Researcher: The target is a hemerythrin-like domain-containing protein from Paracoccaceae. The site is a helical surface spanning roughly Gln81 to Asn98 and His135 to Lys156, and the binder is a nanobody, numbered sequentially along its chain.

The target sequence is: MSTLSNTPLTELTVDYGTRPTMPAMPEATDVDRRTGRRLAAIHRMHLNDVGRIGIVLDQIEAGEASGKDLSEALTNAEFAQNVRQFGSLCGRECKVLNMHHDAEEYMLFPELATKGNDALRAVVARLVEEHKVVHELLVRLERAAMALMFEVDAQKFNAARAVFRQLETVVHSHFGYEETQLEEAIGVFKVGV

The starting nanobody is: DVQLVESGGGLVQPGGSLRLSCAASESYFKGYMVAWYRQGPGEQRELVAVISGRGITYYADSVKGRFTISRDNAKNMVYLLMSNLRPEDTAVYYCNRVNSGPWGQGTQVTVSS

In silico complex, binder last:
């Protein structure tokens, strides 16, 4: 059980200012950098998948803007369908993202830590810590989505939305950090992505 | 053409226990959020318990603490362990992926003294 389970939502974040960095690797070739950029392509796919959750949330919010209050909108059959779609997407996309992080911790990160230097090991260690924050946010998102399936109300919807927006922010920052710091090392050390 | 088969229902006394099973063809449940529902006489189908692909669970207030949903992804099975059963738990119980269309025949649970 994570010690993060009691952390307030707004404090479930990444510490940009203290992130270790990987110095440039002068031996990296253009082919090496291109190989390492495969990670960014994988991350774009995950961000697109997570983004589908945001689209459903926007559709629910747009129903509010059409003159229905949130309570009335959430009991409407059309919006009940959208809430169920939100729950289904959260279940699938949270699992896929967690599997991506598990694969990194099982395969990519150990190989980089073994082949790399102290700077790379420091980056990898920070990425593992950031995965813990993402994992907690995914747990909260799934629980918030499940709660909505049993009882649709405005407070539960707003709570689920807040968790999703925090997750979005944290995942974007985490992926950017990972991509920029690991690109050359992935290529130079010939590590599979 | 998914086949959904619910089983394990029956007649039990108040306070008794039953374990419902839900089998699906192929890998129908793998990676999906799956739920148990129930429908009493003359009532609408209601959500009872849900389990995510990762195993996170949530329950209706009326069954919390008494029912346990679980899954075996290798067998493509989902279960509902029901304990301390009450007459109001009498219903036909169904399983499916959340937000999915075709339903099985369900399994009848009857709780009576």
């Amino acid at each position: 059980m994570s010690t993060l389970s009691n952390t307030p939502l707004t404090e479930l974040t990444v510490d940009y200012g203290t992130r270790p960095t990987m110095p440039a690797m002068p031996e990296a070739t253009d082919v090496d950098r291109r190989t390492g950029r495969r990670l960014a392509a994988i991350h774009r796919m995950h961000l697109n998948d997570v983004g589908r959750i945001g689209i459903v949330l926007d559709q629910i919010e747009a129903g509010e803007a059409s003159g229905k209050d949130l309570s009335e909108a959430l009991t409407n059959a059309e919006f009940a369908q959208n809430v169920r779609q939100f729950g289904s997407l959260c279940g699938r996309e949270c699992k896929v993202l967690n599997m991506h992080h598990d694969a990194e911790e099982y395969m990519l990160f150990p190989e980089l830590a073994t082949k790399g230097n102290d700077a790379l090991r420091a980056v990898v260690a920070r990425l593992v810590e950031e995965h813990k924050v993402v994992h907690e946010l995914l747990v909260r998102l799934e629980r918030a989505a499940m709660a909505l399936m049993f009882e649709v109300d405005a407070q539960k919807f707003n709570a689920a939305r807040a968790v999703f927006r925090q997750l979005e922010t944290v995942v974007h920052s985490h992926f950017g950090y990972e991509e920029t710091q690991l690109e050359e090392a992935i290529g130079v050390f010939k590590v599979g992505v | 053409d998914v086949q959904l088969v619910e089983s394990g229902g029956g007649l039990v006394q108040p306070g008794g226990s039953l374990r419902l099973s839900c089998a699906a063809s192929e890998s129908y449940f793998k990676g999906y959020m799956v739920a148990w529902y129930r429908q009493g006489p003359g009532e609408q189908r209601e959500l009872v318990a849900v389990i995510s692909g990762r195993g996170i669970t949530y329950y209706a207030d009326s069954v919390k603490g008494r029912f346990t949903i679980s899954r075996d992804n290798a067998k493509n099975m989902v279960y509902l362990l029901m304990s301390n059963l009450r007459p109001e738990d009498t219903a036909v119980y169904y399983c499916n992926r959340v937000n999915s269309g075709p339903w099985g025949q369900g399994t009848q649970v009857t709780v009576s003294s």

Modeller: Every structure and binding effect here is computed, and none is measured.

Researcher: What happens when the binder's valine 98, in CDR3, goes to methionine?

Modeller: That is a large predicted loss. Val98 rests against the target's Met149, while this candidate has no reliable pose. The longer side chain may fit poorly there.

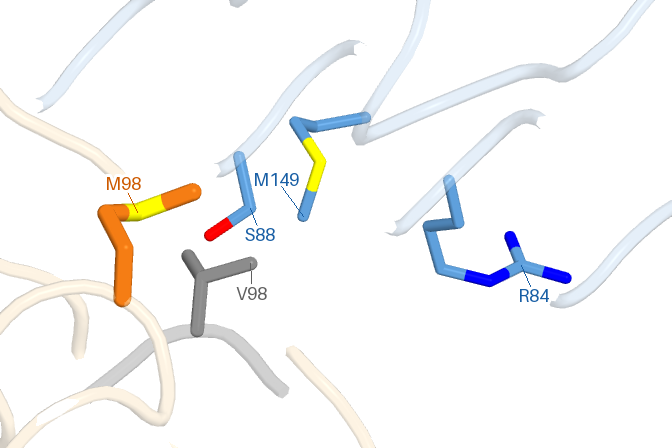
Valine 98 to methionine near Arg84, Ser88 and Met149, with the old side chain gray, the new one orange and target residues blue. Only one of the repeated predictions is pictured each time, with dashes for its possible hydrogen bonds; only those that persist from model to model count as bonds in the text.

Researcher: And arginine 54 to asparagine in CDR2, with valine 98 to phenylalanine and asparagine 99 to glutamine in CDR3?

Modeller: Together they are predicted to be very damaging, with no dependable binding position. In the starting design, Arg54 touches the target's Lys95 and Asn98, hydrogen-bonds to His135 and forms a salt bridge with Glu142, while Asn99 touches Arg84. Asparagine cannot make that bridge, but no single mutation can be blamed.

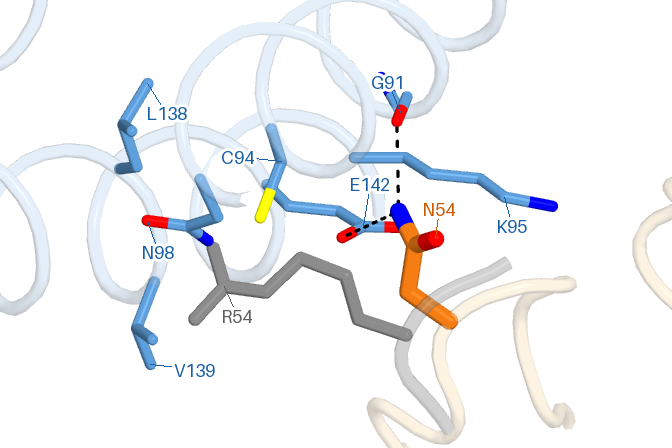
Arginine 54 to asparagine, with target residues including Lys95, Asn98 and Glu142.

Researcher: What about tyrosine 32 to glycine, in CDR1?

Modeller: It brings a predicted gain and becomes the working design. Contact with the target's Arg92 disappears, as do those of the binder's Ile56 with Glu142 and Asn99 with Arg84. However, the binder's Met33 now reaches Glu142, Val98 reaches Ser88, and the Thr57 backbone hydrogen-bonds to Arg143. Removing the ring may let the nanobody settle differently.

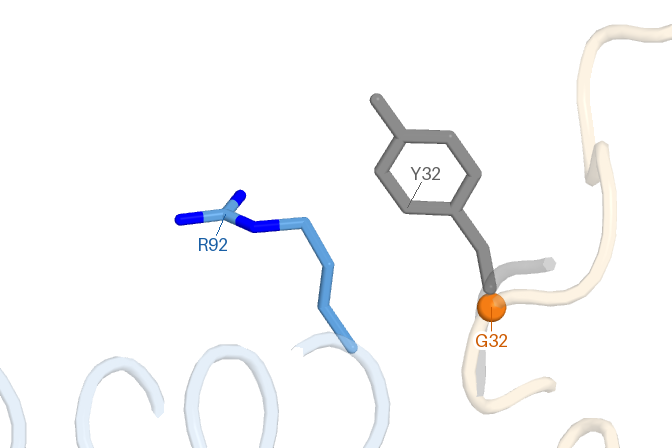
Tyrosine 32 to glycine beside the target's Arg92.

Researcher: How do arginine 54 to glutamine, glycine 55 to leucine and isoleucine 56 to valine fare together?

Modeller: This CDR2 candidate is predicted to be advantageous, and the working design takes all three. Gln54 gives up the salt bridge and a hydrogen bond to the target's Leu138 backbone, but hydrogen-bonds to Asn98 and Glu142 and adds contact with Cys94. Val56 keeps Val139, Arg143 and Met146 and adds Glu142. Position 55 has no lasting contact either way, and the Thr57 bond goes. The salt bridge appears dispensable, though the credit cannot be divided.

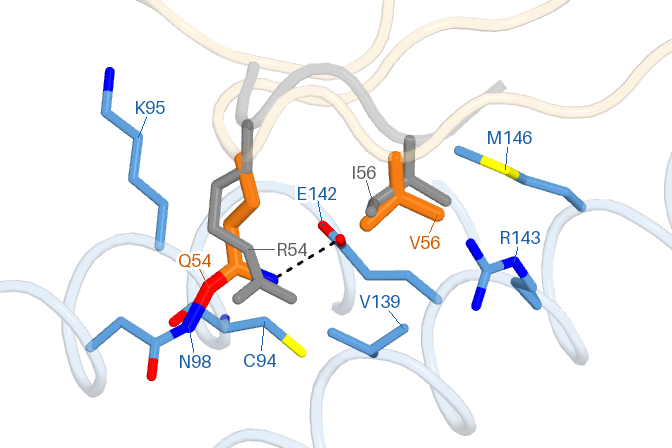
Arginine 54 to glutamine and isoleucine 56 to valine, with target residues including Cys94, Asn98, Glu142 and Met146.

Researcher: Suppose valine 56 goes to arginine.

Modeller: A large loss is predicted, and the pose becomes uncertain. Valine nestles among the target's Val139, Glu142, Arg143 and Met146. Arginine is probably too long for that spot, and would bring positive charge near Arg143.

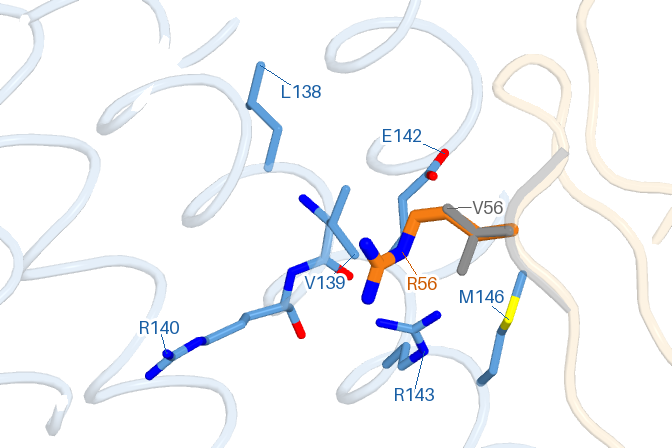
Valine 56 to arginine, laid onto the earlier design's pose near Val139, Glu142, Arg143 and Met146.

Researcher: What does asparagine 99 to leucine do?

Modeller: It is predicted to be very damaging. In the working design, Asn99 hydrogen-bonds to the target's Gln81 and touches Ser88; with leucine, no trustworthy pose emerges. A purely hydrocarbon side chain may suit these polar neighbours badly.

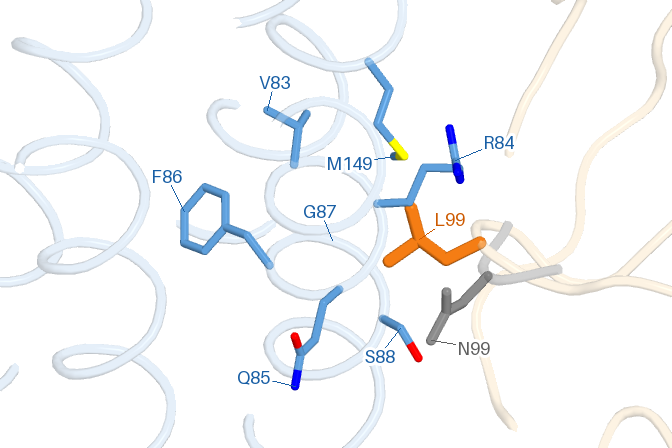
Asparagine 99 to leucine, laid onto the earlier design's pose near Arg84, Gln85 and Ser88.

Researcher: And asparagine 99 to threonine?

Modeller: That is predicted to be tolerated, without displacing the working design. Threonine only grazes the target's Arg84, Gln85 and Ser88. The Gln81 hydrogen bond therefore seems optional, and a small polar group may be enough.

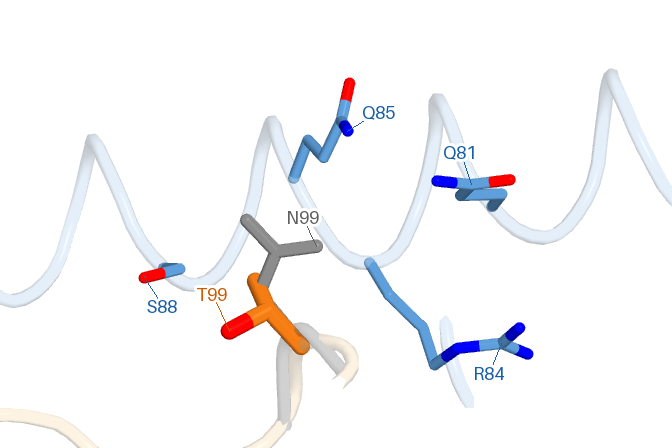
Asparagine 99 to threonine among Gln81, Arg84, Gln85 and Ser88.

Researcher: What about tyrosine 58 to methionine, in CDR2?

Modeller: The prediction is essentially unchanged, so tyrosine stays. Methionine covers the same hydrophobic target residues, Met146, Ala147 and Phe150, and adds Arg143, while the binder's Val56 loses Glu142. Covering this patch seems to matter more than having a ring.

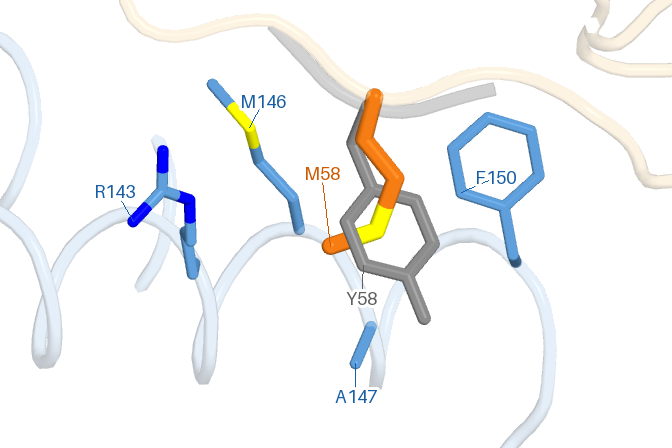
Tyrosine 58 to methionine against Arg143, Met146, Ala147 and Phe150.

Researcher: How does valine 98 to proline fare?

Modeller: It gives a predicted loss. Proline keeps the target's Met149 but lets go of Ser88. The binder's Asn99 also loses Ser88, and Met33 loses Gly91 and Glu142. Proline's constrained backbone may shift the loop and its neighbours.

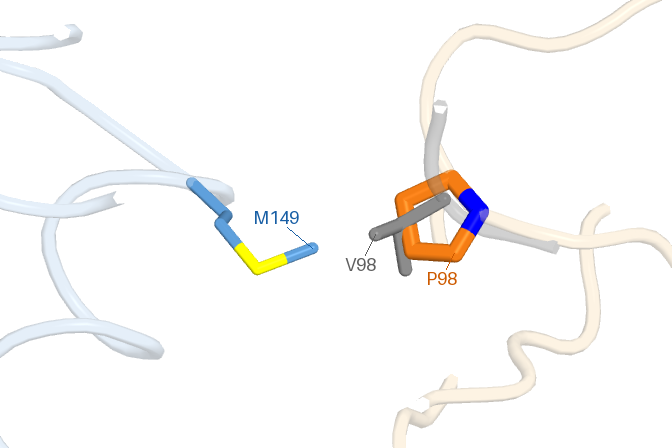
Valine 98 to proline beside Met149, with the old binder laid onto the new pose.

Researcher: Consider glycine 53 to glutamate, glutamine 54 to leucine and valine 56 to isoleucine.

Modeller: The set is predicted to be tolerated, and the working design stands. Glu53 touches the target's oppositely charged Lys95, where glycine has no stable contact. Leu54 retains Cys94, Lys95 and Asn98 without glutamine's hydrogen bonds. Ile56 loses Glu142, and the binder's Val98 loses Ser88. These effects may offset each other.

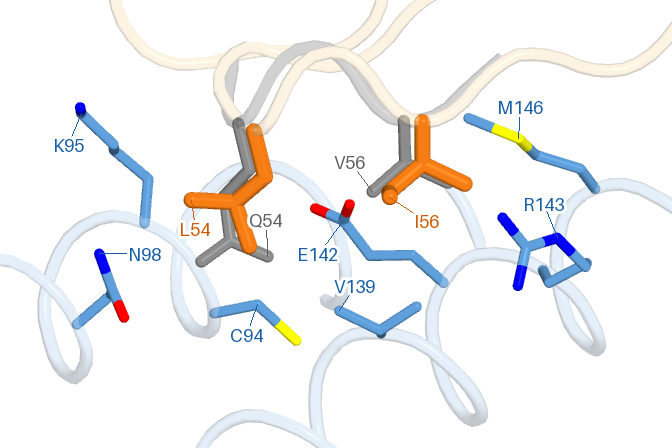
Glutamine 54 to leucine and valine 56 to isoleucine, with target residues including Lys95, Asn98, Val139 and Glu142.

Researcher: And leucine 55 to glycine, tyrosine 58 to phenylalanine and valine 98 to isoleucine?

Modeller: Here there is a large predicted loss, with no convincing pose. Leu55 has no persistent target contact to lose, and the other mutations keep hydrophobic groups for the target's Met146, Phe150 and Met149. The contacts don't explain this result.

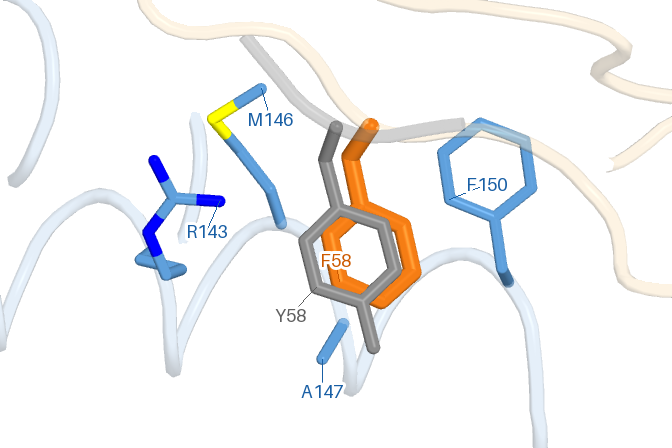
Tyrosine 58 to phenylalanine near Arg143, Met146, Ala147 and Phe150.

Researcher: What if glycine 53 goes to lysine?

Modeller: That is predicted to be severely damaging, and the binder cannot be placed with confidence. Glycine stays clear of the target, but glutamate here reaches its Lys95, so lysine may meet a repelling like charge.

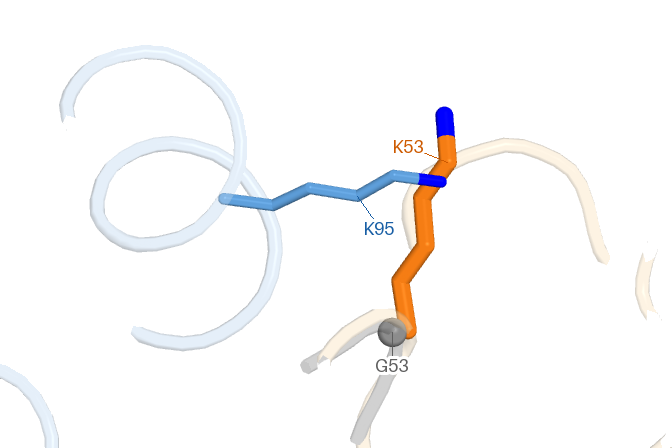
Glycine 53 to lysine, laid onto the earlier design's pose near Lys95.

Researcher: What does glutamine 54 to methionine do?

Modeller: It yields a predicted gain and joins the working design. Methionine gives up the hydrogen bonds to the target's Asn98 and Glu142, but keeps touching Cys94, Lys95 and Asn98 and extends to Leu138 and Val139. Its flexible, nonpolar chain probably benefits from those hydrophobic residues, which leucine in the earlier combination does not reach.

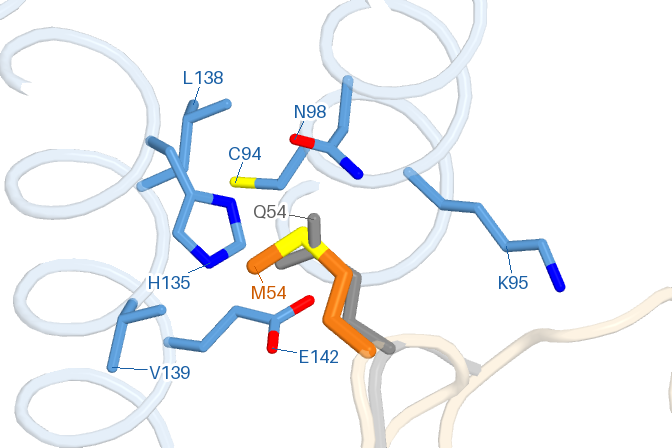
Glutamine 54 to methionine, with target residues including Cys94, Lys95, Asn98, Leu138 and Val139.

Researcher: And valine 56 to serine?

Modeller: The predicted loss is large. Serine hydrogen-bonds to the target's Glu142 and retains Met146, but loses Val139 and Arg143. The binder's Tyr58 also loses its contact with Arg143, although the Thr57 backbone bond to it returns. The new hydrogen bonds apparently cannot replace valine's nonpolar packing.

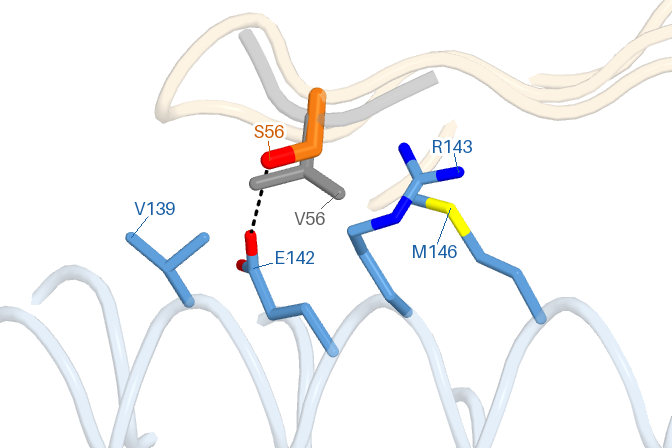
Valine 56 to serine among Val139, Glu142, Arg143 and Met146.

Researcher: What about valine 50 to isoleucine in CDR2, with valine 98 to isoleucine and asparagine 99 to tyrosine?

Modeller: They are predicted to be tolerated, and are not carried forward. Ile50 adds the target's Met149 to Met146 and Phe150, Ile98 adds Gly87 to Ser88 and Met149, and Tyr99 adds Gln85 to Arg84 and Ser88. There seems to be room for them, but the extra contact brings no predicted benefit.

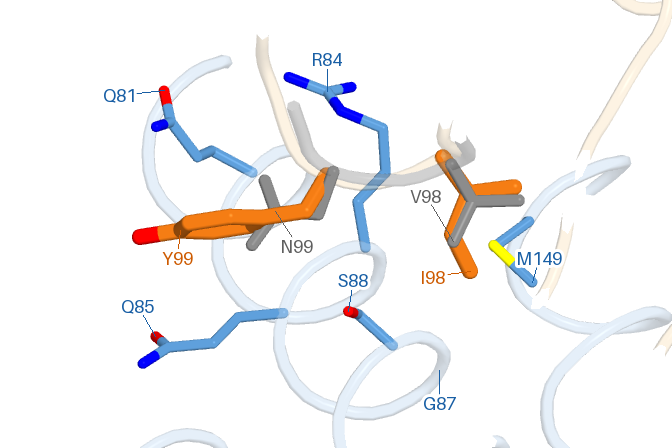
Valine 98 to isoleucine and asparagine 99 to tyrosine, with target residues including Arg84, Gln85, Gly87, Ser88 and Met149.

Researcher: Which design is best overall?

Modeller: The one carrying tyrosine 32 to glycine, arginine 54 to methionine, glycine 55 to leucine and isoleucine 56 to valine. It shows a large predicted gain over the start, with a confidently modelled interface.

Its sequence is: DVQLVESGGGLVQPGGSLRLSCAASESYFKGGMVAWYRQGPGEQRELVAVISGMLVTYYADSVKGRFTISRDNAKNMVYLLMSNLRPEDTAVYYCNRVNSGPWGQGTQVTVSS

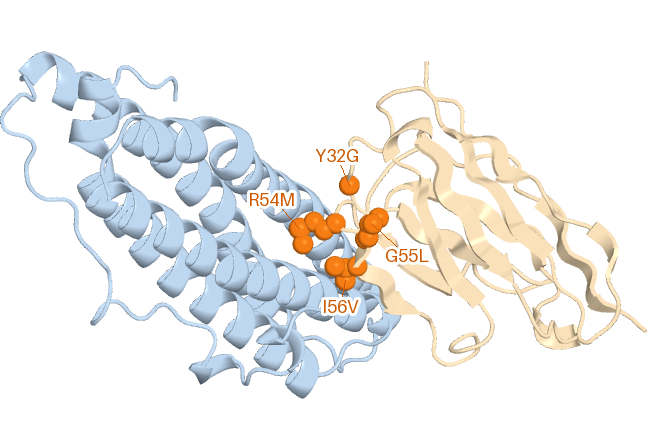
The whole final complex, with the target pale blue, the binder pale orange and side chains that differ from the start as orange spheres.

Researcher: So what does this target want from a binder?

Modeller: The predictions favor nonpolar coverage of its Met146, Met149 and Phe150 patch, shared among the binder's Met33, Val50, Tyr58, Val98 and framework Leu47 and Ala60. Methionine also serves at 58. Ser52 supplies a hydrogen bond to the target's Glu142.

On the binder, they favor glycine over tyrosine at 32, a flexible hydrophobic side chain at 54 that reaches the target's Leu138 and Val139, and compact, branched hydrophobic residues at 56 and 98. Position 99, facing the target's Arg84 and Ser88, seems to prefer some polar character. They argue against lysine at 53, arginine or serine at 56, methionine or proline at 98, and leucine at 99.